Scientist: The target is a bacterial DUF2442 domain-containing protein: MIPRIKSVKPLEKYMLHVTFDDGRDCLYDVGEDIENIKGYEDLKIIHGLFEQVQLDESRTCVFWNDFIDLPSDAIYEYGKGKAESYE

The starting nanobody, numbered sequentially, is: QVQLVESGGGLVQAGGSLRLSCAASGITVSMVNMAWYRQDPGKQRALVARIGRLGATDYDDSVKGRFTISRDNAKNTVHLQMNSLKPEDTAVYYCNAQSRRKRTDYWGQGTQVTVSS

Here is the predicted structure of the unmutated complex.
């Protein structure tokens, strides 16, 4: 089952605030992807690109361009909830 | 286990052509971004060509019009057609697959391309 994203908002330090139709609310660290996936460094190099994140029409993927995207199940799996972030 | 196996490299005269192949297992080439990189001695790997999972392509300026990346989904294989080869194209060429679910990428062992003048 692929979780559907309700909203995505870019934050400072390459973080995303992502909410899902099932009510989950999480923070996702794109900095990890920038460091570990070849080509994702463009999110740091290209001015303004990170802030232009978009949600696809099916709401199962966020993307920045044809070569840089993140599927909703990865965000769901690796995202951190606000309660987990405080503890 | 993800495995990428390159083939098709070798020695060729300037102006000639080669076709590199990357056979993938443990990953589906139509579901991920695939790329070819090159490495010169003592340098970091540099992007040559990439193909997105939805079919968009991108090339280094030095190879535009001469190289073509393509994907054969039935054979789970990615190719790099290299035409009008020049001595400066000499390098080890690596196949690359990106996994956003594993937050990492995978590499083949590389294939040598040598272009003589």
């Amino acid at each position: 089952m692929i979780p559907r994203i309700k909203s995505v908002k870019p934050l400072e330090k390459y973080m995303l605030h992502v909410t899902f139709d099932d009510g989950r609310d999480c923070l996702y660290d794109v900095g990890e992807d920038i460091e570990n996936i070849k080509g994702y460094e463009d999110l740091k190099i290209i001015h303004g690109l990170f802030e232009q994140v978009q949600l696809d029409e099916s709401r199962t993927c966020v993307f920045w361009n044809d070569f840089i995207d993140l599927p909703s199940d990865a965000i769901y799996e690796y995202g951190k909830g606000k309660a987990e972030s405080y503890e | 286990q993800v495995q990428l196996v390159e083939s098709g490299g070798g020695l060729v005269q300037a102006g000639g052509s080669l076709r590199l192949s990357c056979a993938a297992s443990g990953i589906t080439v139509s579901m991920v971004n695939m790329a070819w990189y090159r490495q010169d001695p003592g340098k970091q790997r540099a992007l040559v060509a990439r193909i997105g999972r939805l079919g968009a392509t991108d090339y280094d300026d030095s190879v535009k019009g001469r190289f073509t990346i393509s994907r054969d989904n039935a054979k789970n294989t990615v190719h790099l057609q290299m035409n009008s080869l020049k001595p400066e194209d000499t390098a080890v060429y690596y196949c690359n697959a990106q996994s956003r679910r594993k937050r990492t990428d995978y590499w083949g062992q590389g294939t040598q391309v040598t272009v003589s003048s």

All structures here, and all verdicts on binding, are computed rather than measured.

Compare the nanobody variant carrying Ala56→Gly and Arg103→Lys with the starting design: which is predicted to bind more tightly?

Colleague: The starting design, by far. Its CDR2 Ala56 rests against target Asp66 and Phe67. Its CDR3 Arg103 hydrogen-bonds to target Tyr28 and the Asp29 backbone, forms a salt bridge with Asp33, and lies against Tyr28, Glu32 and Tyr78. The variant has no reliable placement, and either substitution could be responsible.

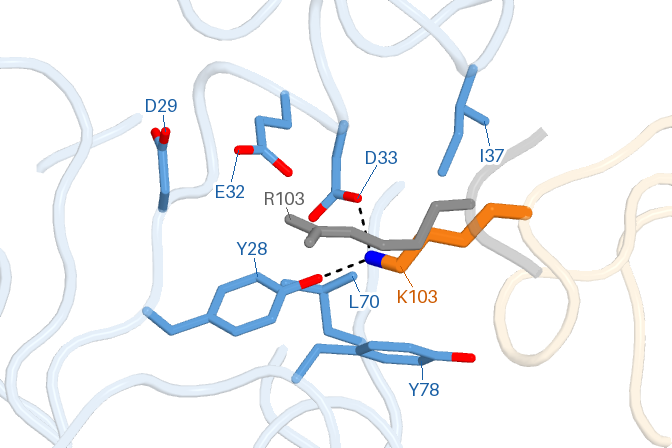
Arg103→Lys near target Tyr28, Asp33 and Tyr78, with the old side chain gray, the new one orange and target residues blue. These views use one predicted model apiece and draw its polar contacts as dashes; the discussion ignores those that don't recur across predictions.

Scientist: How would you classify Gln98→Val with Arg101→His, both in CDR3?

Colleague: Affinity-enhancing in the prediction, so this becomes the working design. Val98 gives up glutamine's hydrogen bond to the target's Lys38 backbone but adds Tyr40 to its Ile37 contact, a good setting for a nonpolar side chain. His101 trades a salt bridge with target Asp73 and a backbone bond to Tyr78 for contact with Asp73 and a hydrogen bond to Glu77. Binder Arg103 also gains a salt bridge to Glu32, and binder Asp105 bonds to the Lys38 backbone. Neither substitution can take sole credit.

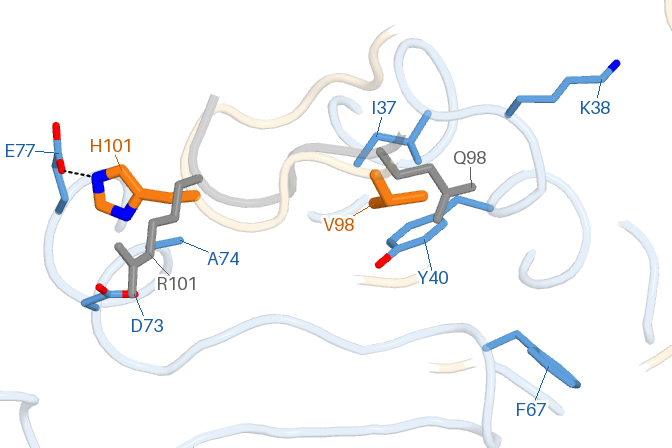
Gln98→Val and Arg101→His near target Ile37, Tyr40, Asp73 and Glu77.

Scientist: Before I order Arg50→Thr, is it expected to hurt binding?

Colleague: Yes, badly. Arg50 in CDR2 lies against target Phe67, and with threonine the complex becomes uncertain. Threonine is probably too short to cover that ring.

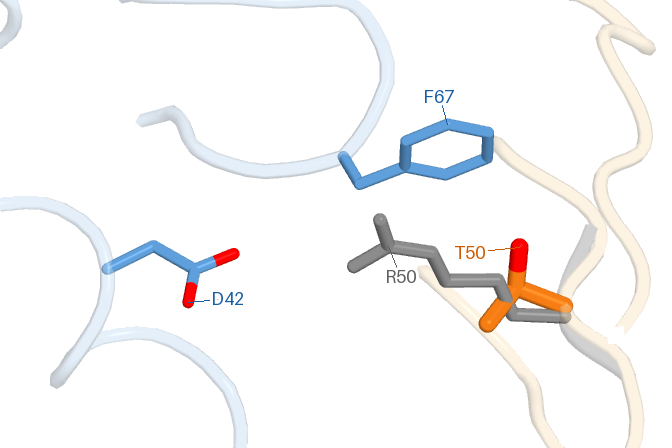
Arg50→Thr, overlaid on the earlier pose, near target Asp42 and Phe67.

Scientist: Which is predicted to bind more tightly, Arg50→Lys or the working design?

Colleague: The working design, by a wide margin. Lysine keeps the charge and much of the reach, yet yields no dependable binding mode. Target Phe67 may favor arginine's flat guanidinium group.

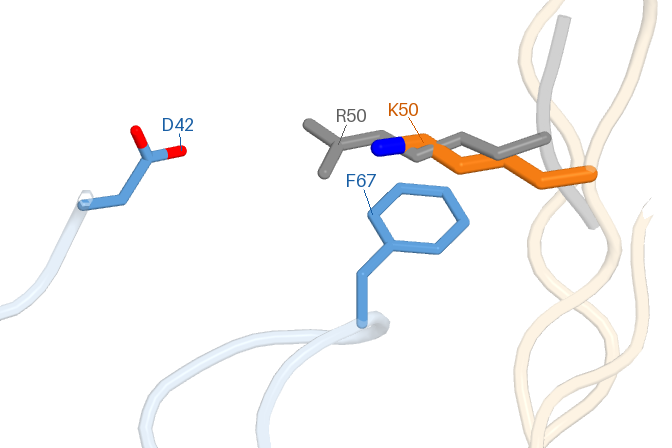
Arg50→Lys beside target Asp42 and Phe67.

Scientist: How does Arg50→Lys classify when paired with Ser99→Ala?

Colleague: Strongly affinity-reducing, as modelled, again without a settled pose. Ser99 in CDR3 has no consistent target contact. Lys50 alone already causes a large loss, so we learn little about Ala99.

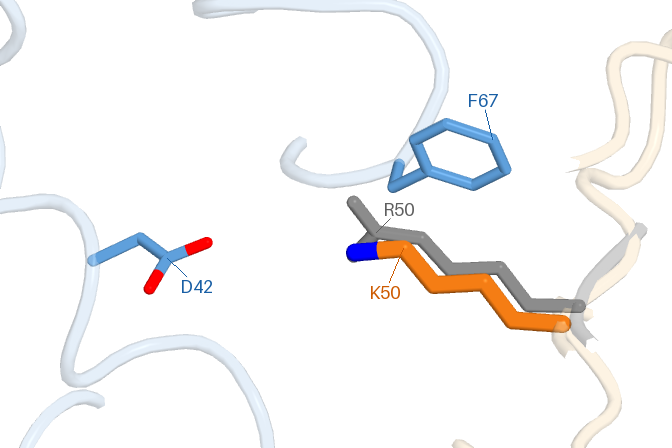
Arg50→Lys in the double variant, near target Asp42 and Phe67.

Scientist: Would Arg50→Tyr with Arg53→Lys be expected to hurt?

Colleague: Yes, severely. Besides the Phe67 contact, this alters CDR2's salt bridge from Arg53 to target Asp69. Lysine could form one in principle, but the variant cannot be placed reliably, and the two effects are entangled.

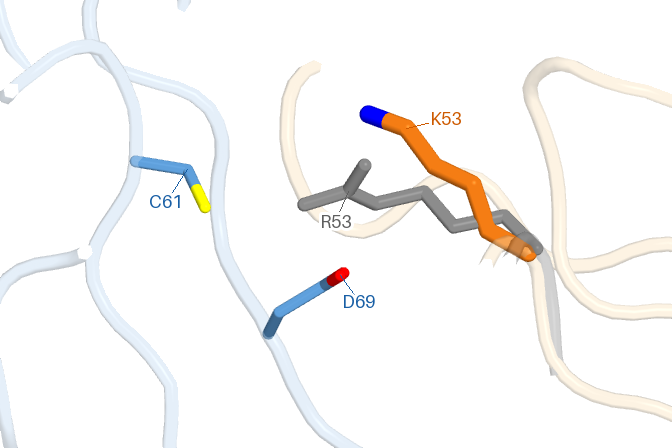
Arg53→Lys, overlaid on the earlier pose, near target Cys61 and Asp69.

Scientist: Compare Arg50→Tyr alone with the working design: which does the prediction favor?

Colleague: The working design, by far. Tyrosine might stack on target Phe67, but no convincing complex emerges. With threonine, lysine and tyrosine all losing, the position seems to need arginine's shape and charge together.

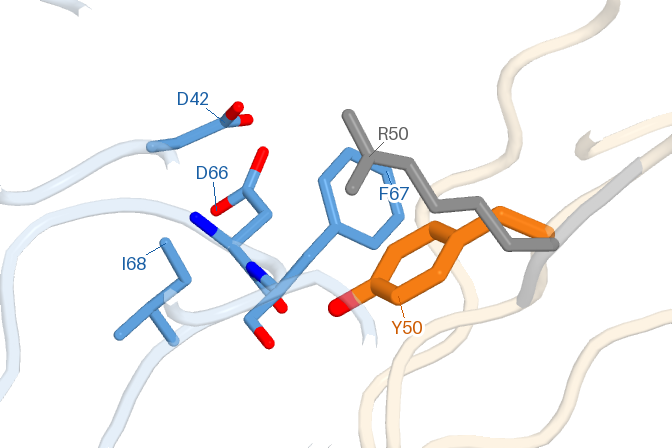
Arg50→Tyr, overlaid on the earlier pose, near target Asp42, Asp66 and Phe67.

Scientist: Where would you class Asp105→Trp in CDR3?

Colleague: As sharply affinity-reducing in the model. Asp105 touches target Ile37 and hydrogen-bonds to the Lys38 backbone; with tryptophan, the binding mode is unresolved. A bulky ring probably cannot reproduce that close polar fit.

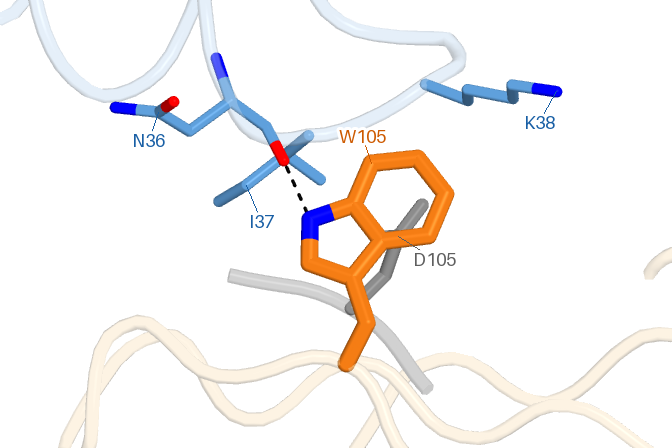
Asp105→Trp near target Asn36, Ile37 and Lys38.

Scientist: Before Arg53→Gly goes on the order sheet, is it predicted to hurt?

Colleague: Yes, greatly. Glycine has no side chain to pair with target Asp69, and the pose becomes doubtful. That suggests the salt bridge is an anchor, though glycine may also loosen CDR2.

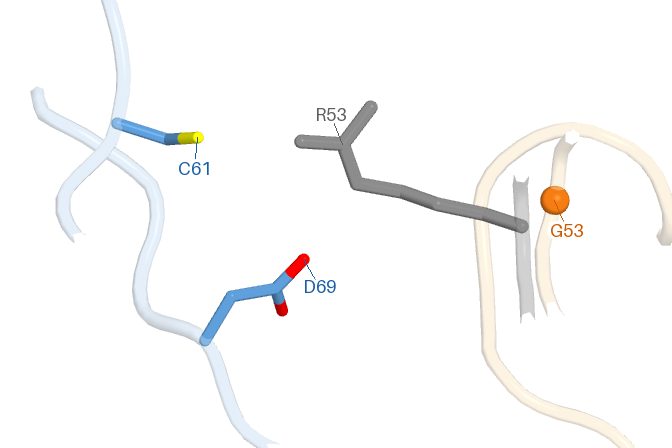
Arg53→Gly, overlaid on the earlier pose, near target Cys61 and Asp69.

Scientist: Which should bind more tightly in the model, Gly52→Ile or the working design?

Colleague: The working design, by a long way. Gly52 in CDR2 only grazes target Asp66 and Phe67, and the isoleucine variant finds no clear placement. There may be no room for a branched side chain, or the loop may need glycine's backbone freedom.

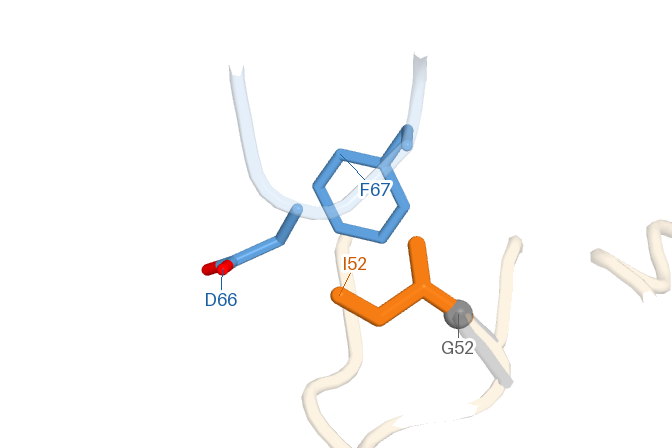
Gly52→Ile, overlaid on the earlier pose, near target Asp66 and Phe67.

Scientist: How do you classify Arg100→Ala in CDR3?

Colleague: Strongly affinity-enhancing, by prediction, and it becomes the working design. Arg100 touches target Pro71 and forms a salt bridge with Asp69. Alanine loses that bridge and sits against Leu70 and Pro71. Binder Arg53 already pairs with Asp69, so a second arginine may add more crowding than attraction, while a methyl group suits the nonpolar patch.

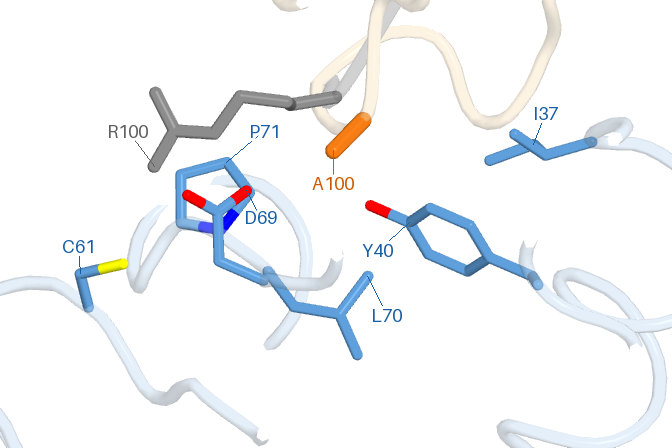
Arg100→Ala near target Asp69, Leu70 and Pro71.

Scientist: Is Ala56→Gly on its own expected to hurt?

Colleague: Yes, binding is predicted to suffer. Alanine nestles against target Asp66 and Phe67, which glycine hardly reaches, so the methyl group seems useful. The drop is milder than when it accompanied Arg103→Lys, hinting that the lysine also cost something, although the background has since changed.

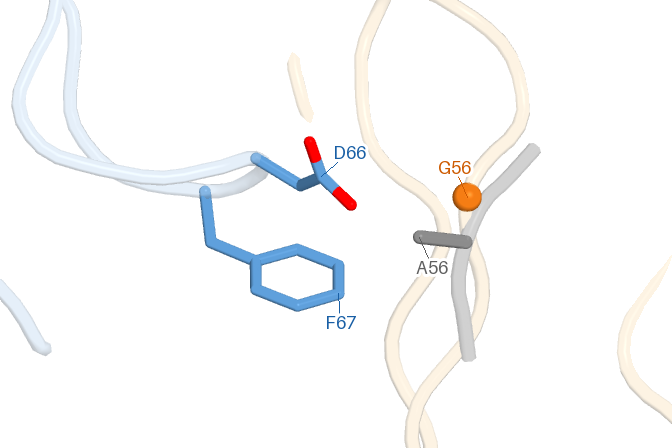
Ala56→Gly beside target Asp66 and Phe67.

Scientist: Between His101→Leu and the working design, which has the better predicted binding?

Colleague: Neither; they look equivalent, so His101 stays. In the working design it hydrogen-bonds to target Asp73, whereas leucine leans on Pro71, Asp73 and Ala74. The added packing plausibly offsets the lost bond.

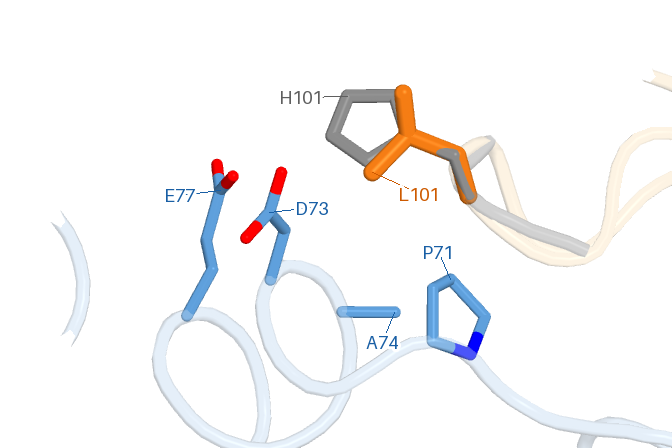
His101→Leu near target Pro71, Asp73 and Ala74.

Scientist: What class does Asn33→Thr with Arg103→Tyr fall into?

Colleague: Heavily affinity-reducing, as computed, with no trustworthy pose. Asn33 in CDR1 hydrogen-bonds to the target's Phe67 backbone, which the shorter threonine may not reach. Tyrosine cannot replace Arg103's salt bridges to target Glu32 and Asp33. Either loss, or both, could explain it.

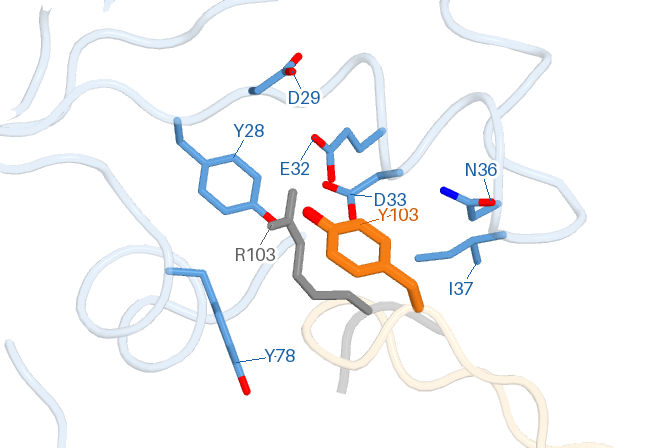
Arg103→Tyr near target Tyr28, Glu32, Asp33 and Tyr78.

Scientist: If I order Asp105→Glu, should I expect weaker binding?

Colleague: Yes, much weaker in the prediction. Glutamate keeps the charge, yet the complex no longer settles. Together with the tryptophan result, this suggests that bonding to the target's Lys38 backbone calls for aspartate's short reach.

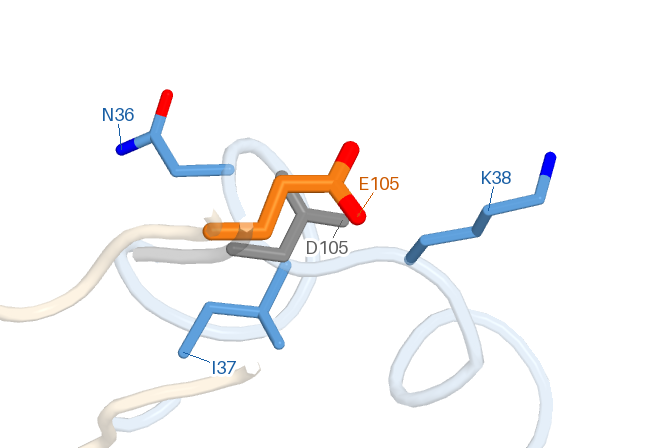
Asp105→Glu near target Asn36, Ile37 and Lys38.

Scientist: Compare Ser99→Asp with the working design: which is predicted to bind more tightly?

Colleague: The Ser99→Asp variant, which becomes the working design. Neither side chain holds a lasting contact with the target, so the contacts don't explain the gain. An effect on CDR3's shape is only a guess.

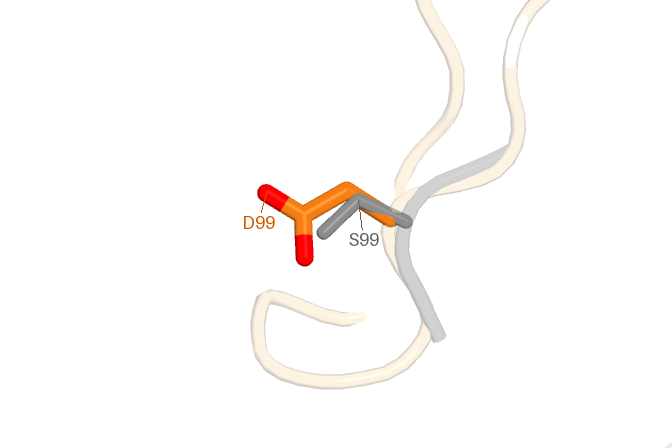
Ser99→Asp, with no target residue close enough to be drawn.

Scientist: Which design is best overall?

Colleague: The one carrying Gln98→Val, Ser99→Asp, Arg100→Ala and Arg101→His. It is predicted to bind far better than the start, with a confidently modelled interface: QVQLVESGGGLVQAGGSLRLSCAASGITVSMVNMAWYRQDPGKQRALVARIGRLGATDYDDSVKGRFTISRDNAKNTVHLQMNSLKPEDTAVYYCNAVDAHKRTDYWGQGTQVTVSS

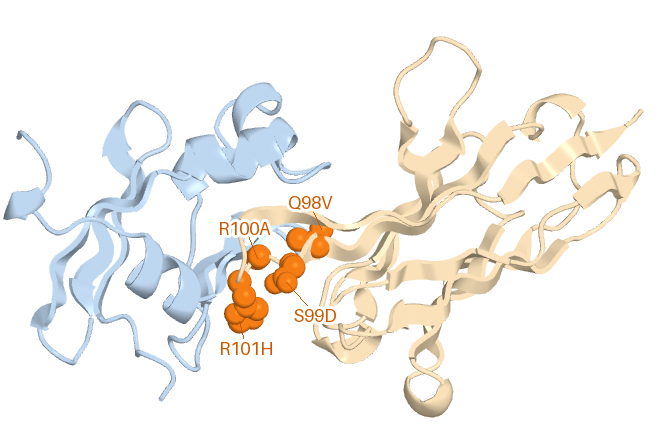
The final complex, with the target pale blue, the binder pale orange and the substituted side chains as orange spheres.

Scientist: What does this target want from a binder?

Colleague: The predictions favor arginine at binder position 50 against target Phe67 and at 53 against Asp69, with the small Gly52 and Ala56 alongside. They also favor keeping Asn33 on the Phe67 backbone and Arg103 among Tyr28, Glu32, Asp33 and Tyr78, though neither was changed alone.

Around target Ile37, Lys38 and Tyr40, the favored design uses nonpolar Val98 and short, polar Asp105, with framework Tyr37 and Trp107 against Lys38. Target Pro71 suits a small nonpolar residue at binder position 100. Position 101 accepts histidine or leucine, and aspartate is favored at 99 for unclear reasons.

Avoid bulk at 52 and 105, and don't assume that matching charge is enough: lysine at 50 and glutamate at 105 both bring large predicted losses. Nor is every salt bridge worth keeping on this acidic surface, since the model much prefers alanine to arginine at 100.